# Mutating an antibody Fv against a DUF3024 protein

The target was a bacterial DUF3024 domain-containing protein.

Target sequence: MRNELDLSFRVQGQSVEIFEIRPMWREPDKKIEGSVAKATYVKTSKVWKVYWQRADLKWHSYKPNPQVKTLAEFLEVVDRDEYACFFG

Starting Fv, numbered sequentially along each chain: VH: EVKLVESGGDLVKPGGSLKLSCAASGFTFSRYYMSWVRQTPDKRLEWVATISDGGSETYYPDSVKGRFTISRDNAKNTLYLQMSSLKSEDTAMYYCARSIILDRMLFLYWGQGTTVTVSS VL: DIELTQSPSSLTVTAGEKVTMSCKSSQSLYRKRNGVDGLTWYQQKPGQPPKLLIYWASLRASGVPDRFTGSGSGRDFTLTISSVQAEDLAVYYCQNNYTESTTFGAGTKLELK

Predicted structure:
Amino acid sequence: MRNELDLSFRVQGQSVEIFEIRPMWREPDKKIEGSVAKATYVKTSKVWKVYWQRADLKWHSYKPNPQVKTLAEFLEVVDRDEYACFFG
Amino acid sequence: EVKLVESGGDLVKPGGSLKLSCAASGFTFSRYYMSWVRQTPDKRLEWVATISDGGSETYYPDSVKGRFTISRDNAKNTLYLQMSSLKSEDTAMYYCARSIILDRMLFLYWGQGTTVTVSS
Amino acid sequence: DIELTQSPSSLTVTAGEKVTMSCKSSQSLYRKRNGVDGLTWYQQKPGQPPKLLIYWASLRASGVPDRFTGSGSGRDFTLTISSVQAEDLAVYYCQNNYTESTTFGAGTKLELK
Repeated sequence: MRNELDLSFRVQGQSVEIFEIRPMWREPDKKIEGSVAKATYVKTSKVWKVYWQRADLKWHSYKPNPQVKTLAEFLEVVDRDEYACFFG
Repeated sequence: EVKLVESGGDLVKPGGSLKLSCAASGFTFSRYYMSWVRQTPDKRLEWVATISDGGSETYYPDSVKGRFTISRDNAKNTLYLQMSSLKSEDTAMYYCARSIILDRMLFLYWGQGTTVTVSS
Repeated sequence: DIELTQSPSSLTVTAGEKVTMSCKSSQSLYRKRNGVDGLTWYQQKPGQPPKLLIYWASLRASGVPDRFTGSGSGRDFTLTISSVQAEDLAVYYCQNNYTESTTFGAGTKLELK
């Protein structure tokens, strides 16, 4: 069982989702993906809308940066985690 | 501002040993995979070692496996590279590098480097 | 081991010209789980460490000018500079980050007339 942060991501079309990978409680050899953040491109406004998943397991707008101009900016926002929202 | 400062580079004889250090600041050090990458005199870049955020996993290419040991002290925000059985082909500028959090081998920040020369 | 072959080894161009350089991989760099190609471009100016330029084949790192475009997929990748500026004089390296066992190309040196 691992005490380190284990992250993955999936890029599909104009959407990027970021997951934390955790062992299952009673089956530690089995892994589960927990959603952390996502960004979705909105073609009409030409921005990436930024969301994070809160304890209610629903997607909420990420208020410090509710949108960014590029995917790379989203990834930088997540990498910095300035407000400790993504990785806590 | 993210800052990585390498030290410990020196002139050593073949078969010798040397320990490099990298002082990290401006980010939560314990959250990130860290790596050493070297640049040989002919300007080729070669990956040398990678260590996980907690230090539980280490990775090396065959060229240094068994001779080099990467380690970290998260309380001191410091990355290390212990080199032994040094060869002339280990002569290089050694860079400390921090990956982006999402991609372990994608090096976003680099230090200035420290020079290791292995010569008779 | 994944081998990366960069060509040409050097280019000499006039400011404002379009530049194209190639990176070819001995095997596909497509990462199915992530939906990206594990191909990264770095810029290294004299006396400086490498600087991240483009990752996942086509994604410009934050702060990288629009004149830099990464393209290609699988085994064949291209870096294009649409109008070369004086500050673009550097060696450009590609990197495979398909797995934990990463390798670099030999570099393409860009010089200005």

Nothing was measured in the lab: every structure and outcome here is a computed prediction.

## Design 1: heavy S52A, light N34I/G35H

Against the target, heavy S52A with light N34I/G35H made for a far worse predicted binder than the start. No reliable pose emerged. Alanine could not keep heavy S52's hydrogen bond to target E4, and isoleucine lacked the amide of light N34, which had bonded to target S8 and the F9 backbone. Either loss may have mattered, as may histidine's bulk near target V11.

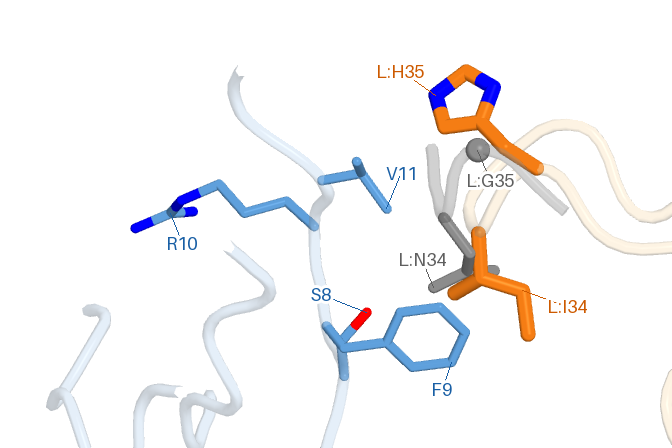
Light N34I/G35H beside target S8, F9, R10 and V11, with old side chains gray, new ones orange and target residues blue. Each close-up shows one of several predicted models, with close polar atoms joined by dashes; the discussion ignores those that don't recur across predictions.

## Design 2: heavy S52D/R104V, light N34I/Y55I

Predicted binding after heavy S52D/R104V and light N34I/Y55I was far weaker. The pose was uncertain, leaving only the old contacts as clues. Heavy S52D probably put an acid beside target E4, and R104V removed the salt-bridge partner of target D6. The light mutations replaced residues that had rested against target F9 and L75.

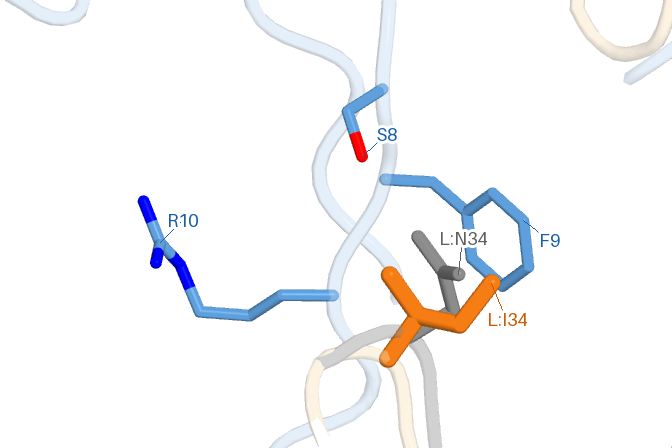
Light N34I beside target S8, F9 and R10.

## Design 3: heavy I100K

If tested, heavy I100K was expected to come out behind the running best. Isoleucine had only grazed target D79. Lysine formed a salt bridge with target E76, while light S62 lost its hydrogen bond to that residue. The new bridge perhaps failed to repay the cost of partly burying a charge.

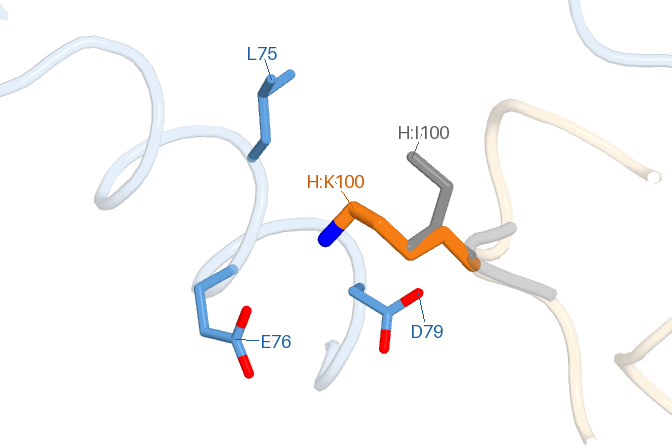
Heavy I100K beside target L75, E76 and D79.

## Design 4: light S62V

The complex bearing light S62V was predicted to be tighter than with the running best. In CDR-L2, serine's hydrogen bond to target E76 gave way to valine lying against helical target residues A72, E73 and E76. Covering that surface apparently outweighed a polar bond that water could also supply. The mutation was carried forward.

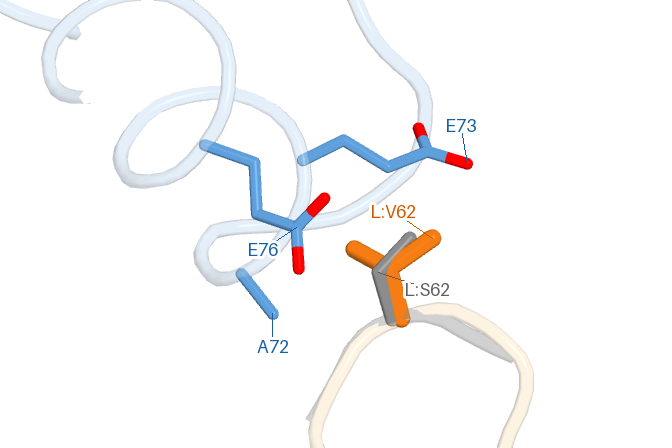
Light S62V beside target A72, E73 and E76.

## Design 5: heavy S56A, light N34G/V62T

Heavy S56A with light N34G/V62T made for a worse predicted binder. Heavy A56 held target E4 by its backbone alone, and light G34 lost the hydrogen bonds along target S8, F9 and V11. Light T62 regained a bond to target E76 but gave up packing against A72 and E73. Any of these losses could have contributed.

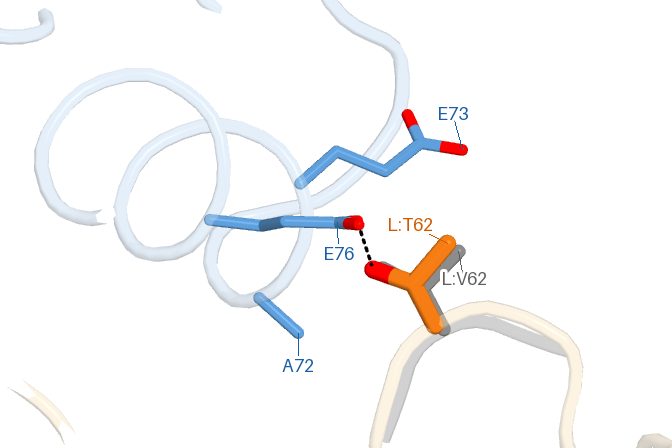
Light V62T beside target A72, E73 and E76.

## Design 6: heavy R31F

Modelled binding after heavy R31F was weaker. This CDR-H1 arginine had formed a salt bridge with target D81, whereas phenylalanine leaned on target R2. Since the mutation came alone, the charge pair was probably worth more than the aromatic contact.

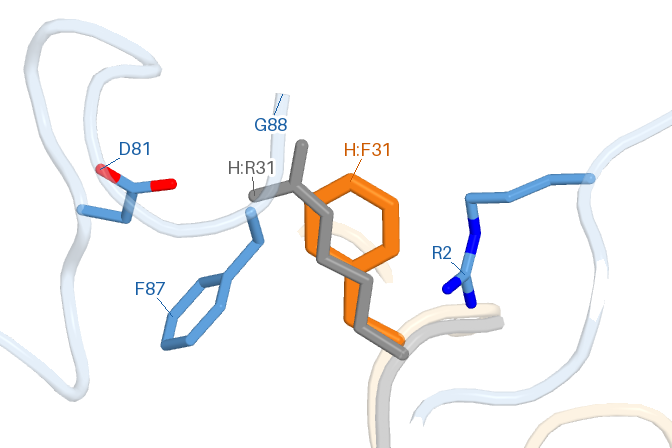
Heavy R31F beside target R2, D81, F87 and G88.

## Design 7: heavy R98T/I100H, light W56F/R60S

In a test, heavy R98T/I100H with light W56F/R60S would be expected to fall far behind the running best. The binder could not be placed reliably. Heavy R98T removed the charge paired with target D79, and light W56F shrank the ring covering target F9 and L75. These seemed likelier causes than the other mutations, whose positions had made only glancing contact.

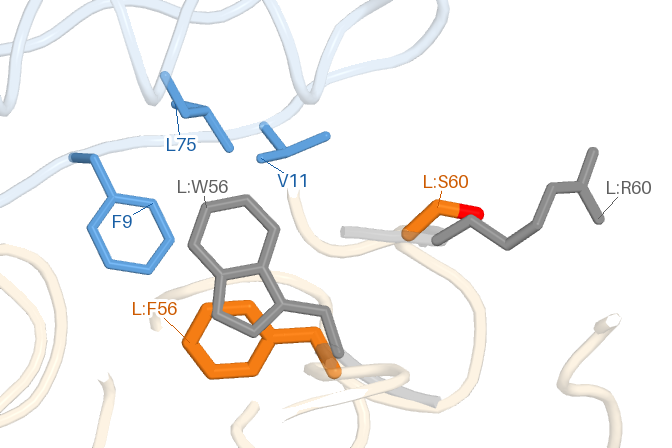
Light W56F/R60S laid onto the earlier design's pose, beside target F9, V11 and L75.

## Design 8: heavy D53G/G54R/L102I, light R31N

With heavy D53G/G54R/L102I and light R31N, the modelled complex was tighter than with the running best. Heavy D53G removed an acid beside target E4, plausibly easing repulsion, and bonded to E4 through its backbone. Heavy R54 kept its backbone bond and added packing against target R2 and E4.

Heavy L102I shifted from target L7 and I18 to the hydrophobic cluster of F9, I18 and L75. Light N31 made no lasting contact, and light N34 lost its bonds to target S8 and F9. All four mutations were carried forward, their separate contributions unresolved.

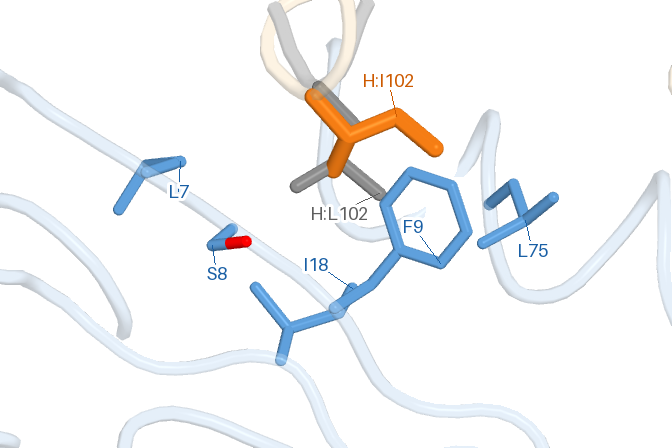
Heavy L102I beside target L7, S8, F9, I18 and L75.

## Design 9: heavy S52K/I100P/I102E, light R33K

Against the target, heavy S52K/I100P/I102E with light R33K gave a far worse predicted binder. Heavy E102 lost target I18 and L75 and brought a like charge near D79, probably a poor fit for this greasy patch. Heavy K52 bridged to target D6, but heavy positions 52, 55 and 56 lost hydrogen bonds to target E4. Heavy P100 and light K33 scarcely reached the target.

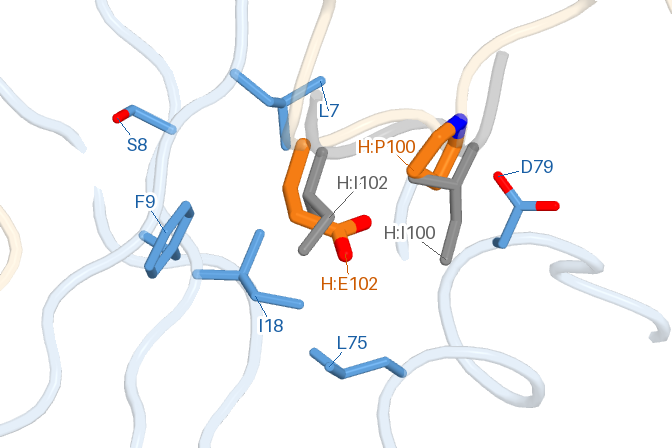
Heavy I100P/I102E beside target L7, F9, I18, L75 and D79.

## Design 10: heavy Y33R/G53R, light K32S

Computed binding after heavy Y33R/G53R and light K32S was weaker. Heavy R33 gained a salt bridge to target D6, heavy R53 kept the backbone bond to target E4, and light position 32 stayed out of steady contact. However, heavy R31 and I101 slipped off target L5, and I101 also off target V78, suggesting that the added arginines disturbed nearby packing.

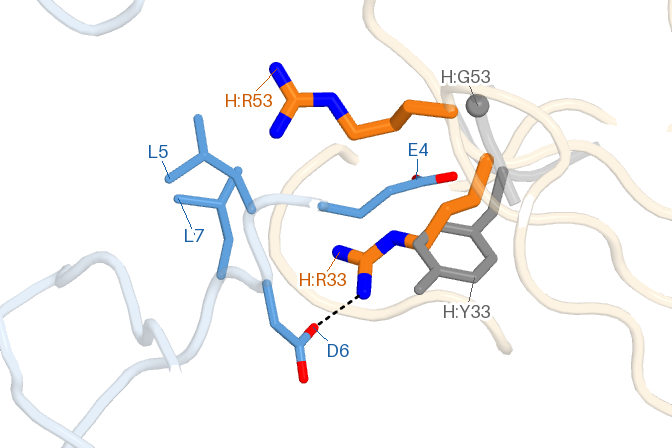
Heavy Y33R/G53R beside target E4, L5, D6 and L7.

## Design 11: heavy Y33I/L108R, light L59Y

If tested, heavy Y33I/L108R with light L59Y was expected to trail the running best by far. Heavy R108 paired with target E76, while heavy I33 made no steady contact. Light Y59 kept target L71 but lost A72. Heavy G55 and S56 also lost their backbone bonds to target E4, so the larger side chains may have shifted the binder.

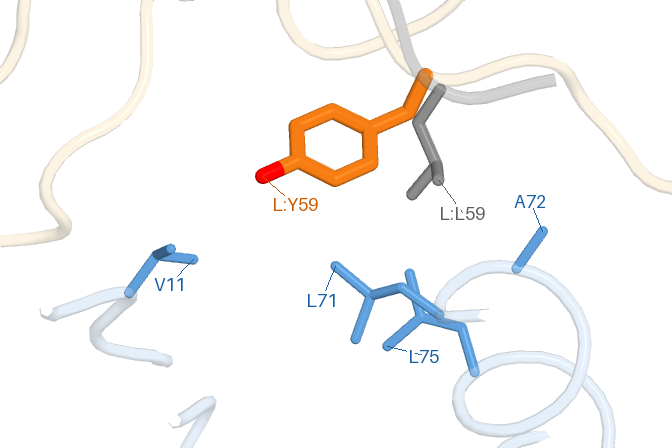
Light L59Y beside target V11, L71, A72 and L75.

## Design 12: heavy G53R/G55E/I101Y/I102Q

The complex bearing heavy G53R/G55E/I101Y/I102Q was predicted to be far looser than with the running best. Heavy positions 53 and 55 lost their backbone bonds to target E4, though R53 bonded to the target L5 backbone. Heavy Y101 lost target L5, and heavy Q102 traded packing against target F9 and L75 for a bond to the L75 backbone. The new polar bonds apparently did not cover the losses.

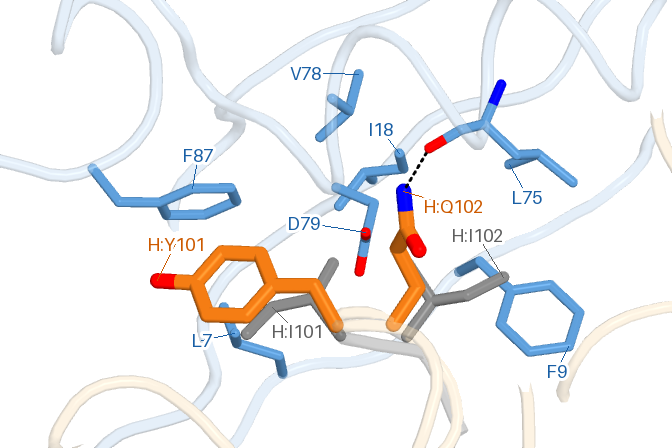
Heavy I101Y/I102Q beside target L7, F9, I18, L75, D79 and F87.

## Design 13: heavy S52R/R54D, light Y55S

Heavy S52R/R54D with light Y55S made for a far worse modelled binder. CDR-H2 largely let go of target E4, perhaps because heavy R52 crowded the site and heavy D54 repelled the glutamate. In the light framework, serine no longer reached target L75 as tyrosine had.

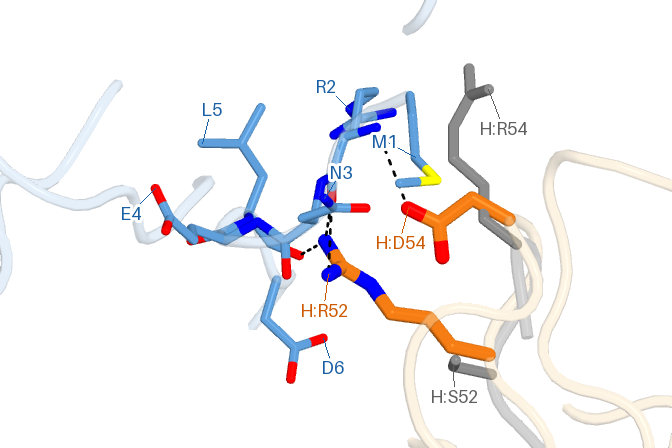
Heavy S52R/R54D beside target M1 through D6.

## Design 14: heavy Y33R/I100L, light G38F

Predicted binding after heavy Y33R/I100L and light G38F was stronger. Light F38 set a ring against target F9, where glycine had made no steady contact, and light N34 recovered its bonds to target S8 and F9. Heavy L100 lay against target D79 as isoleucine had, and heavy R33 found no lasting partner this time. The aromatic contact was a plausible cause but was not isolated. All three mutations were carried forward.

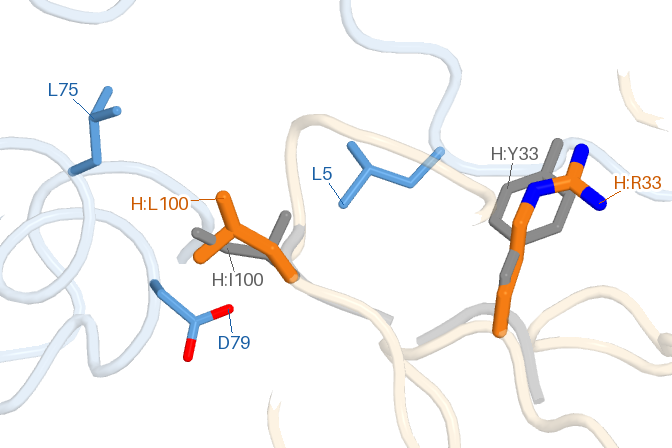
Heavy Y33R/I100L beside target L5, L75 and D79.

## Design 15: heavy Y32F/R98H/I102V, light L59I

In a test, heavy Y32F/R98H/I102V with light L59I would be expected to finish behind the running best. Target D79 lost both the hydrogen bond from heavy Y32 to its backbone and the salt bridge from heavy R98. The shorter heavy V102 missed target L75. Light I59 preserved contact with target L71 and A72, so the heavy mutations seemed the likelier cause.

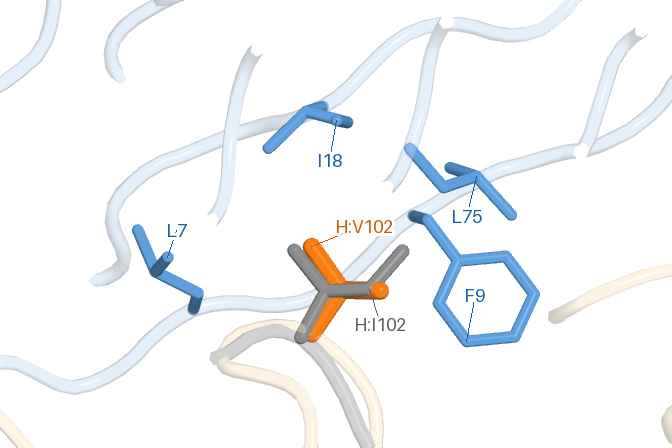
Heavy I102V beside target L7, F9, I18 and L75.

## Design 16: heavy R31S/R54K/I101T, light N34Y

With heavy R31S/R54K/I101T and light N34Y, the computed complex was far looser than with the running best. Heavy S31 lost the bridge to target D81, and the smaller, polar heavy T101 kept target D79 but lost L5, L7 and F87. Light Y34 dropped the hydrogen bonds to target S8 and F9. Heavy K54 matched arginine's contacts and probably mattered least.

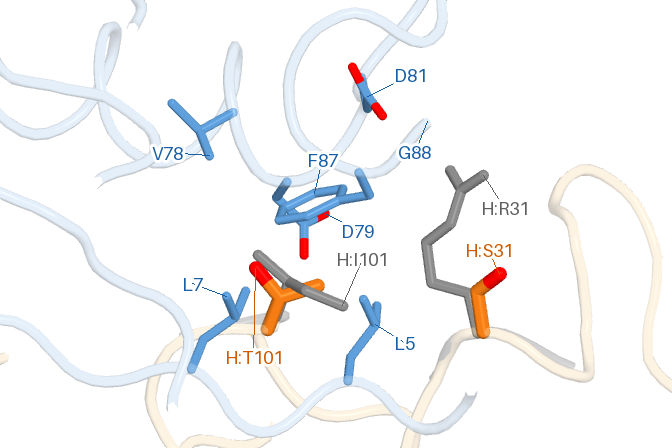
Heavy R31S/I101T beside target L5, L7, D79, D81 and F87.

## The overall best and what this target wants

Design 14 was the overall best, predicted to bind far better than the start. It carried heavy Y33R/D53G/G54R/I100L/L102I and light R31N/G38F/S62V.

Final sequence: VH: EVKLVESGGDLVKPGGSLKLSCAASGFTFSRYRMSWVRQTPDKRLEWVATISGRGSETYYPDSVKGRFTISRDNAKNTLYLQMSSLKSEDTAMYYCARSLIIDRMLFLYWGQGTTVTVSS VL: DIELTQSPSSLTVTAGEKVTMSCKSSQSLYNKRNGVDFLTWYQQKPGQPPKLLIYWASLRAVGVPDRFTGSGSGRDFTLTISSVQAEDLAVYYCQNNYTESTTFGAGTKLELK

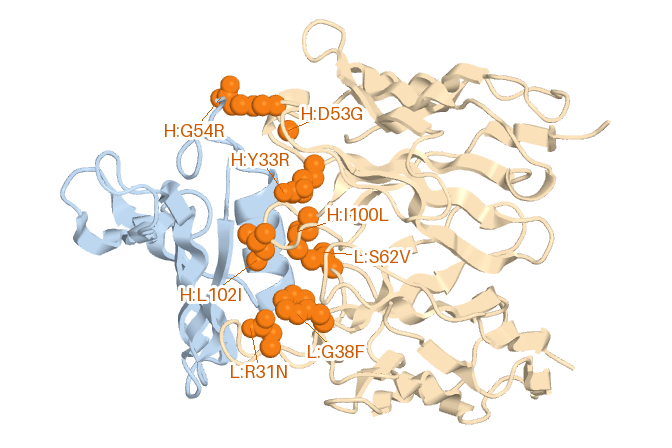
The final complex, with the target pale blue, the binder pale orange and side chains that differ from the start as orange spheres.

The predictions favored hydrophobic cover for the target's strands and helix. That meant isoleucine at heavy 101 against target L5, L7 and F87, and at heavy 102 against target F9, I18 and L75. It also meant aromatics at light 38, 55 and 56 around target F9 and L75, and aliphatic side chains at light 59 and 62 near target A72.

Among polar contacts, they favored heavy R31 at target D81, heavy Y32 and R98 at target D79, and light N34 along target S8 to V11. Target E4 was best held by heavy 52 to 56, with serines and glycines flanking R54.

They disfavored acids near target E4, bulk at heavy 52 or 53, lysine at heavy 100, and polar replacements at heavy 101 or 102. New salt bridges that came at the expense of existing contacts also fared poorly. Only light S62V, heavy R31F and heavy I100K were tried alone, so the other preferences remain inferences from combined mutations.